# Designing a minibinder against a fungal carbonic anhydrase

The target was a fungal carbonic anhydrase, an enzyme that interconverts carbon dioxide and bicarbonate. The site combined hydrophobic side chains on several strands with a short helix and neighbouring loops, with polar and charged groups among them.

Target sequence: MRASRAGVVVLSCSDPRLNPYQILGIDETLKATMVRNAGGRAFDAIRTLSVLQTIGAPGTIVVMHHTDCGMTHFHDADIKKALVEIAPQEKTSIEASKFGEIKNSIREDIELLKASPLIKDDTQIIGLAYDTATGALTEVEEAKSAL

Starting binder, 81 residues: QRSIPLANFRVPLRIAVRIARNSGQRLILYRLRTRGGTLVAEVTRDRLVIRDSDGRVLYRLPPEDMTPERIDAVYEAIERQ

Backbone model:
Amino acid sequence: MRASRAGVVVLSCSDPRLNPYQILGIDETLKATMVRNAGGRAFDAIRTLSVLQTIGAPGTIVVMHHTDCGMTHFHDADIKKALVEIAPQEKTSIEASKFGEIKNSIREDIELLKASPLIKDDTQIIGLAYDTATGALTEVEEAKSAL
Amino acid sequence: QRSIPLANFRVPLRIAVRIARNSGQRLILYRLRTRGGTLVAEVTRDRLVIRDSDGRVLYRLPPEDMTPERIDAVYEAIERQ
């Protein structure tokens, strides 16, 4: 597993407007696996990422979050309230859940992946912000002054 | 070939260098639209090469020059053209 270092996993939002190959300009001959969920969030992808490490041994994980994501309009409390109205008998489970706000989310997810014992410690973690309206792409580590 | 917007060519190029160096795989960024036409960037562990649509090498960076500063300089030179 360790010797491969081949390939990249790109974690991004399920929004169909995103084409990670095109956004990153990557040839399909690169071994790249796309993992997608609501908001492109790492907490909701740990199981998948850990499994992919045993199958493909990717040396790099890219976390890409985008503007105008449906999740940018909601706090966890808003989502929980809506779900409790739909299924009130599940209230305790819903209240304990995390849905993942898109605010400072890239840095949070980088830190989670780096700290996770389920992610190999020599894995390169890259965080990207993508502006859906302009196509602008920014690496989060380059914007370190915003604490 | 697929293209990316030139608006932020610098960041995909920097990422490609990091991926290629980490994996050892050859990475190709297709169809970098410019005022003078389409460019193709090829990145390996050992070099970054940018070619025009005729295959002519416009830029070549050896490994010691594959730094954020030098990659930004290439981007700026491309934008000036």

No affinity measurements back the outcomes here; like the structures, they are predictions.

Initially, the binder's first helix laid V11 and P12 against target L137, and I15 against target I126 and L128. Binder R18 paired with target E139, while N22 hydrogen-bonded to target R5, G59 and T60. Each candidate added binder mutations to the parent sequence, meaning the best design up to that point.

## The first helix and its flanking loops

In terms of predicted binding, I4V with I15L made the first candidate inferior to the parent sequence. Loop residue I4 had only grazed target I23, whereas I15 had rested on target I126 and L128. No reliable pose emerged. Both mutations kept hydrophobic character, so side-chain size or shape may have mattered.

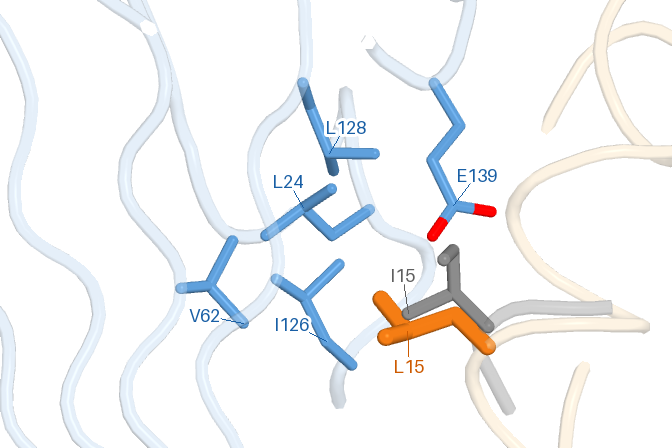
I15L near target I126 and L128, with the old side chain in gray, the new one in orange and target residues in blue. Only one of the repeated predictions is pictured each time, with dashes for its possible hydrogen bonds; the discussion ignores those that don't recur across predictions.

With R18L and S23R, predicted binding went down. Binder R18 had covered target I126 and formed a salt bridge with E139, while loop residue S23 had brushed target R5, A6 and G7. Leucine cannot make that bridge, and arginine near target R5 might have been repelled, but the complex was too uncertain to tell.

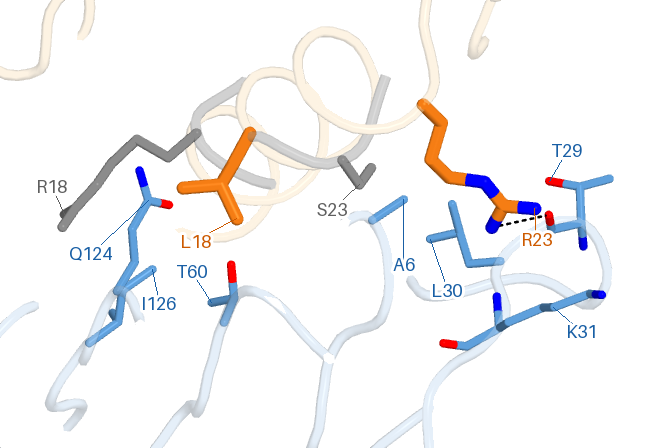
R18L and S23R, with target A6, K31, Q124 and I126.

The binder was next altered by R14F and R18Q, and its modelled grip loosened. Helix residue R14 had no stable partner to lose. Glutamine at 18 kept hydrogen-bonding groups but removed the charge facing target E139, a plausible cost, although no dependable structure confirmed it.

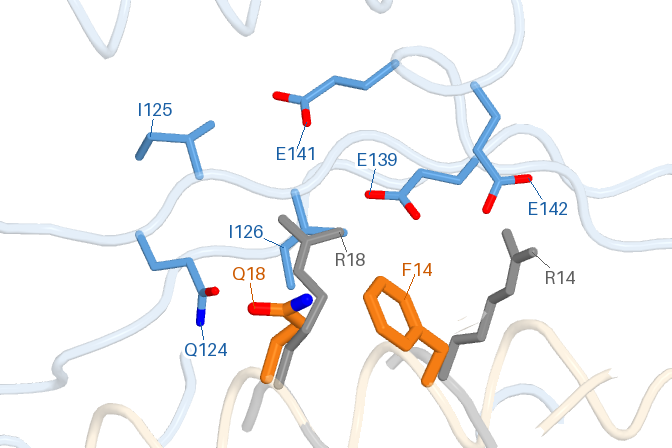
R18Q and R14F overlaid on the parent's pose, near target I126, E139 and E142.

## The strand and the middle of the first helix

Q25F with L29F was predicted to make a poorer binder. Loop residue Q25 had hydrogen-bonded to the backbone of target G7, and strand residue L29 had lain against target G25. The new contacts were unresolved, but a phenylalanine side chain cannot supply that bond, and either ring might have been too bulky.

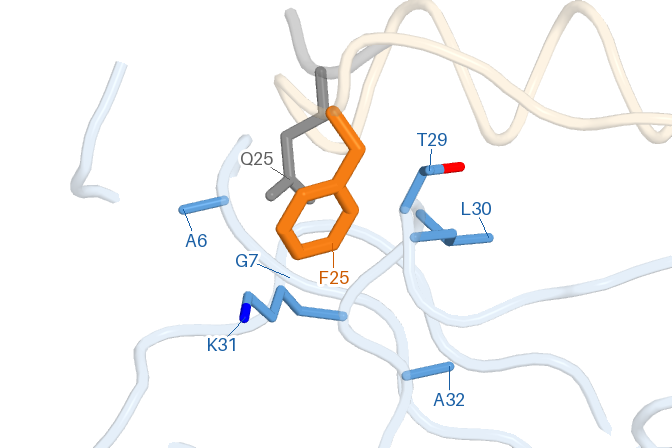
Q25F beside target A6, G7 and L30.

Under R14K and I28L, computed binding stayed about level. Position 14 remained without a steady partner, strand position 28 gave up a faint contact with target D27, and the pose shifted. Neither original side chain appeared essential, but the parent sequence was retained.

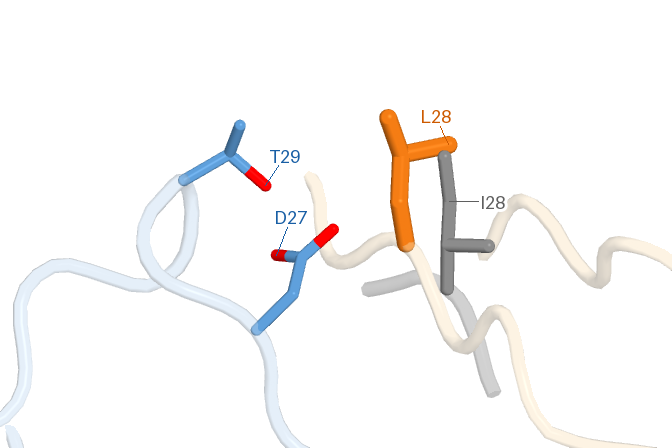
I28L beside target D27 and T29.

Another candidate combined R14K with I19T, and its predicted grip loosened sharply, leaving no trustworthy pose. Helix residue I19 had lightly touched target V8, T60 and Q124. Since R14K had been tolerated alongside I28L, suspicion fell on the smaller, more polar threonine, suggesting that position 19 mattered more than its light contacts implied.

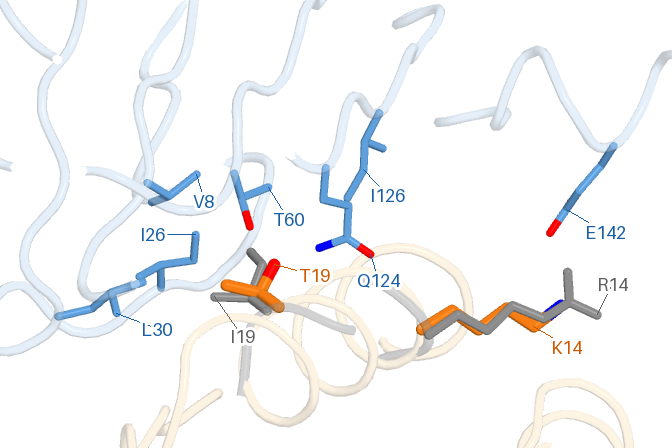
I19T and R14K superimposed on the parent's pose, with target V8, T60, Q124 and E142.

## The helix face along the target's strands

As a binder, the candidate carrying N8F and V11G was predicted to be inferior to the parent sequence. Binder N8 had skimmed target G135, and V11 had sat against target L137. Glycine removes that packing surface and tends to destabilize helices, though without a settled pose the new ring could not be cleared of blame.

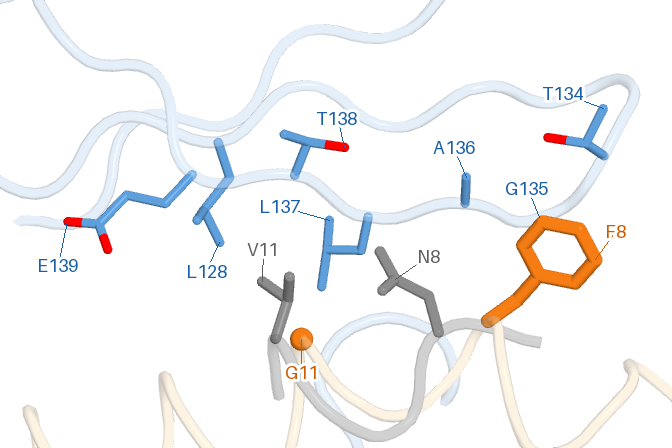
N8F and V11G near target G135, A136 and L137.

Expected binding fell with V11Y and L29V. These enlarged the side chain that had met target L137 and shortened the one that had met target G25. Crowding at the first and lost reach at the second were both possible, but the model could not place the binder with confidence.

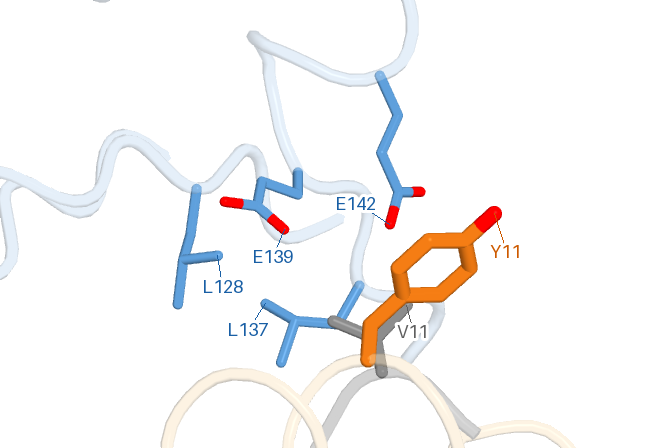
V11Y laid onto the parent's pose, near target L128, L137 and E139.

I15S and L29N were introduced together, and the computed hold became much weaker. Both put polar groups where hydrocarbon had met the target, at I126 and L128 for the helix residue and at G25 for the strand residue. Lost hydrophobic burial was a reasonable inference, although no clear binding arrangement remained to inspect.

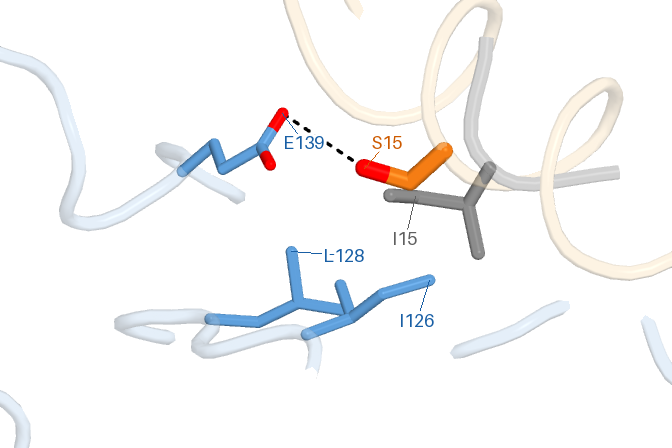
I15S with target I126, L128 and E139.

For binding the target, R18H with Y30F gave a candidate predicted to trail the parent sequence. Histidine is shorter than arginine and mostly neutral, so it probably paired poorly with target E139. Binder Y30, which had leaned on target D27, also lost its hydroxyl. The placement was uncertain, and the two effects could not be separated.

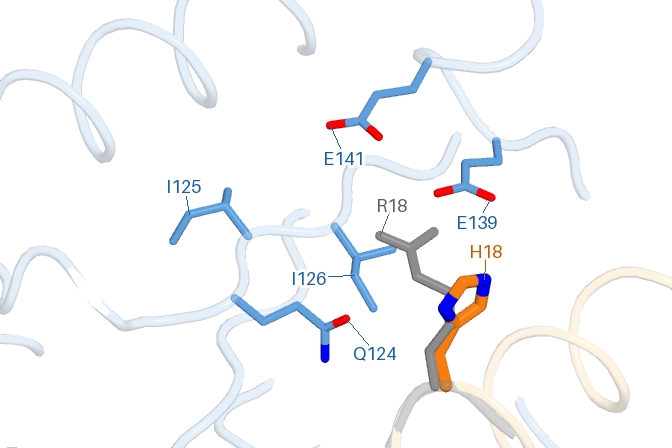
R18H overlaid on the parent's pose, beside target Q124, I126 and E139.

With I15K and I19P, predicted binding dropped steeply, and no convincing complex appeared. Lysine brought charge to the position that had covered hydrophobic target I126 and L128. Proline, replacing a residue near target V8, removed a backbone hydrogen-bond donor within the helix. Either could have been disruptive.

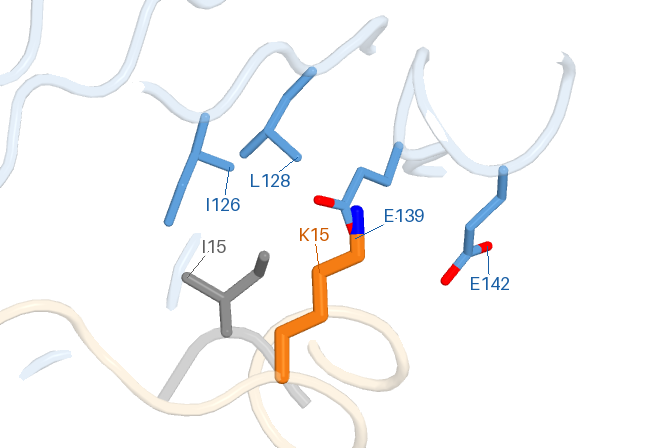
I15K superimposed on the parent's pose, near target I126, L128 and E139.

## The C-terminal end of the first helix

The binder was modified by R18K and L29M, and its modelled grip stayed much as it was. In a shifted pose, K18 preserved the contacts with target I126 and E139 and added a backbone hydrogen bond to Q124. Binder M29 traded target G25 for packing and a backbone hydrogen bond at T29, while binder S23 settled against target A6.

Of the replacements tried at 18, only lysine kept a full positive charge, and only its candidate held level, which suggested that the salt bridge mattered. The extra contacts brought no clear gain, and neither mutation was kept.

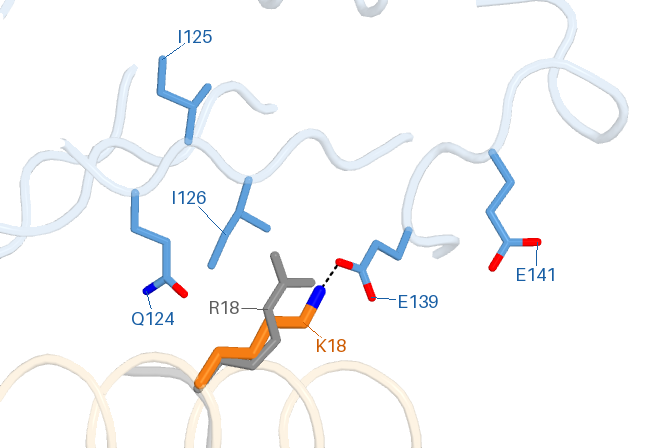
R18K with target Q124, I126 and E139.

I19M with S23A made the binder inferior in predicted affinity. The original residues had made only glancing contacts, around target V8 and A6 respectively, and the new ones could not be reliably located. The contacts did not explain this result.

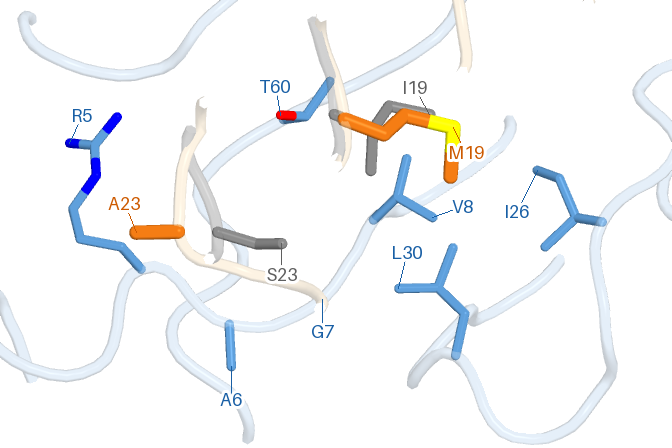
I19M and S23A laid onto the parent's pose, near target A6, V8, L30 and T60.

## Around the target's short helix and adjoining loops

With A7E and P12I, predicted binding went up greatly. Binder P12 had rested on target L137, whereas I12 reached both L137 and L24. E7 lightly touched target T134 and A136, where alanine had lacked a steady partner. The pose shifted, and binder N8 gained a hydrogen bond to the backbone of target G135.

Isoleucine plausibly bridged the two leucines, and removing proline may have steadied the helix, but neither mutation was tested alone. Both entered the parent sequence.

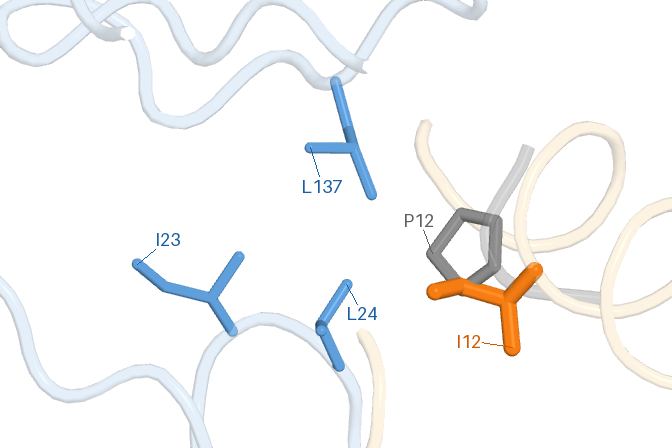
P12I among target I23, L24 and L137.

That parent was altered by the loop mutations R26K and L27I, and its predicted grip was essentially unchanged. Binder K26 still grazed target T29 and L30 but no longer A6 or K31. Position 27 went from brushing target T29 to packing against L30, while binder Y30 lost its contact with target G25. Gains and losses may have cancelled, and the pair was dropped.

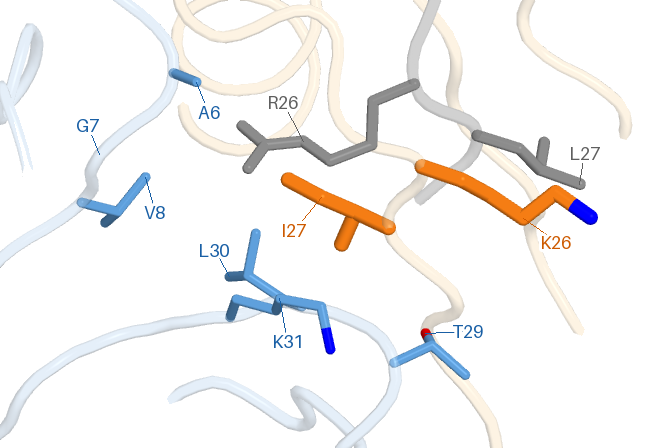
R26K and L27I beside target A6, T29, L30 and K31.

In terms of predicted binding, R2F with E79R made the binder superior to the parent sequence. Loop residue R2 had lacked a lasting contact, but F2 lay against target Y21 and Q22, and binder I4 gained packing on target L24. The ring likely helped anchor the N-terminal loop to the target's helix. Position 79, in the second helix, had no steady contact before or after, although an indirect effect of its charge reversal remained possible. Both mutations were kept.

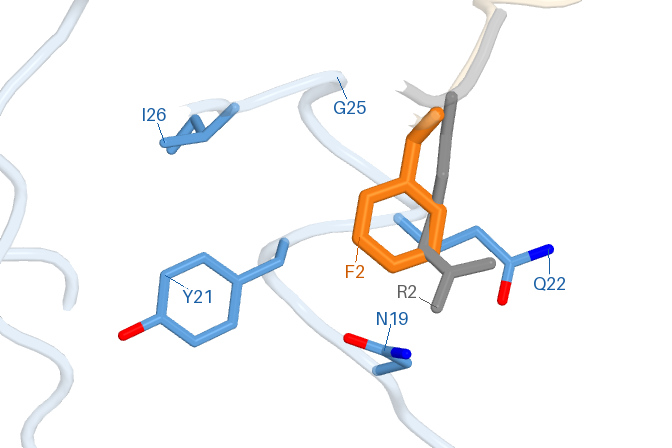
R2F next to target Y21 and Q22.

## The whole interface

The best design carried R2F, A7E, P12I and E79R, and was predicted to bind far better than the starting binder, with a confidently modelled interface.

Final sequence: QFSIPLENFRVILRIAVRIARNSGQRLILYRLRTRGGTLVAEVTRDRLVIRDSDGRVLYRLPPEDMTPERIDAVYEAIRRQ

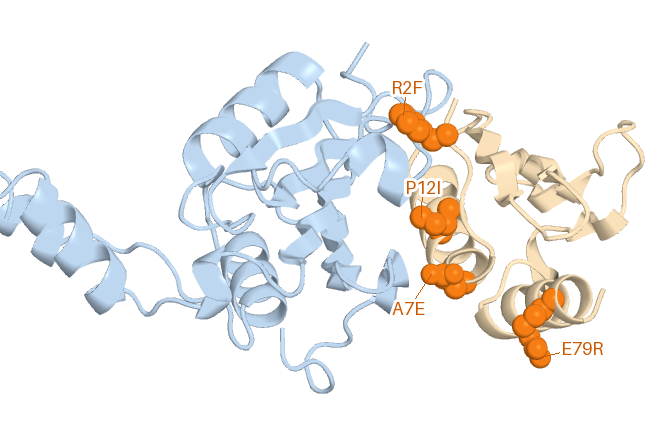
The final complex, with the target in pale blue, the binder in pale orange and the mutated side chains as orange spheres.

The predictions favored a helix with a branched, hydrophobic face: binder V11 on target L137, I12 between target L24 and L137, I15 on target I126 and L128, and I19 on target V8 and L30. Aromatic F2 and aliphatic I4 extended that surface along the target's short helix.

Around this core, they favored a long, positively charged side chain at binder position 18, facing target E139. Binder N8 hydrogen-bonded to the target backbone at G135 and L137, N22 to target G59 and T60, and S23 to target A6. On the binder's strand, I28, L29 and Y30 met target L30, T29 and G25, respectively.

Because mutations came in pairs, the warnings were less certain. The predictions disfavored candidates that lost the charge at 18, put polar or charged groups at 15, put glycine or tyrosine at 11, or replaced I19 with threonine or proline. Even candidates with leucine at 15 or methionine at 19 fared worse, so this site appeared to reward shape as well as hydrophobicity.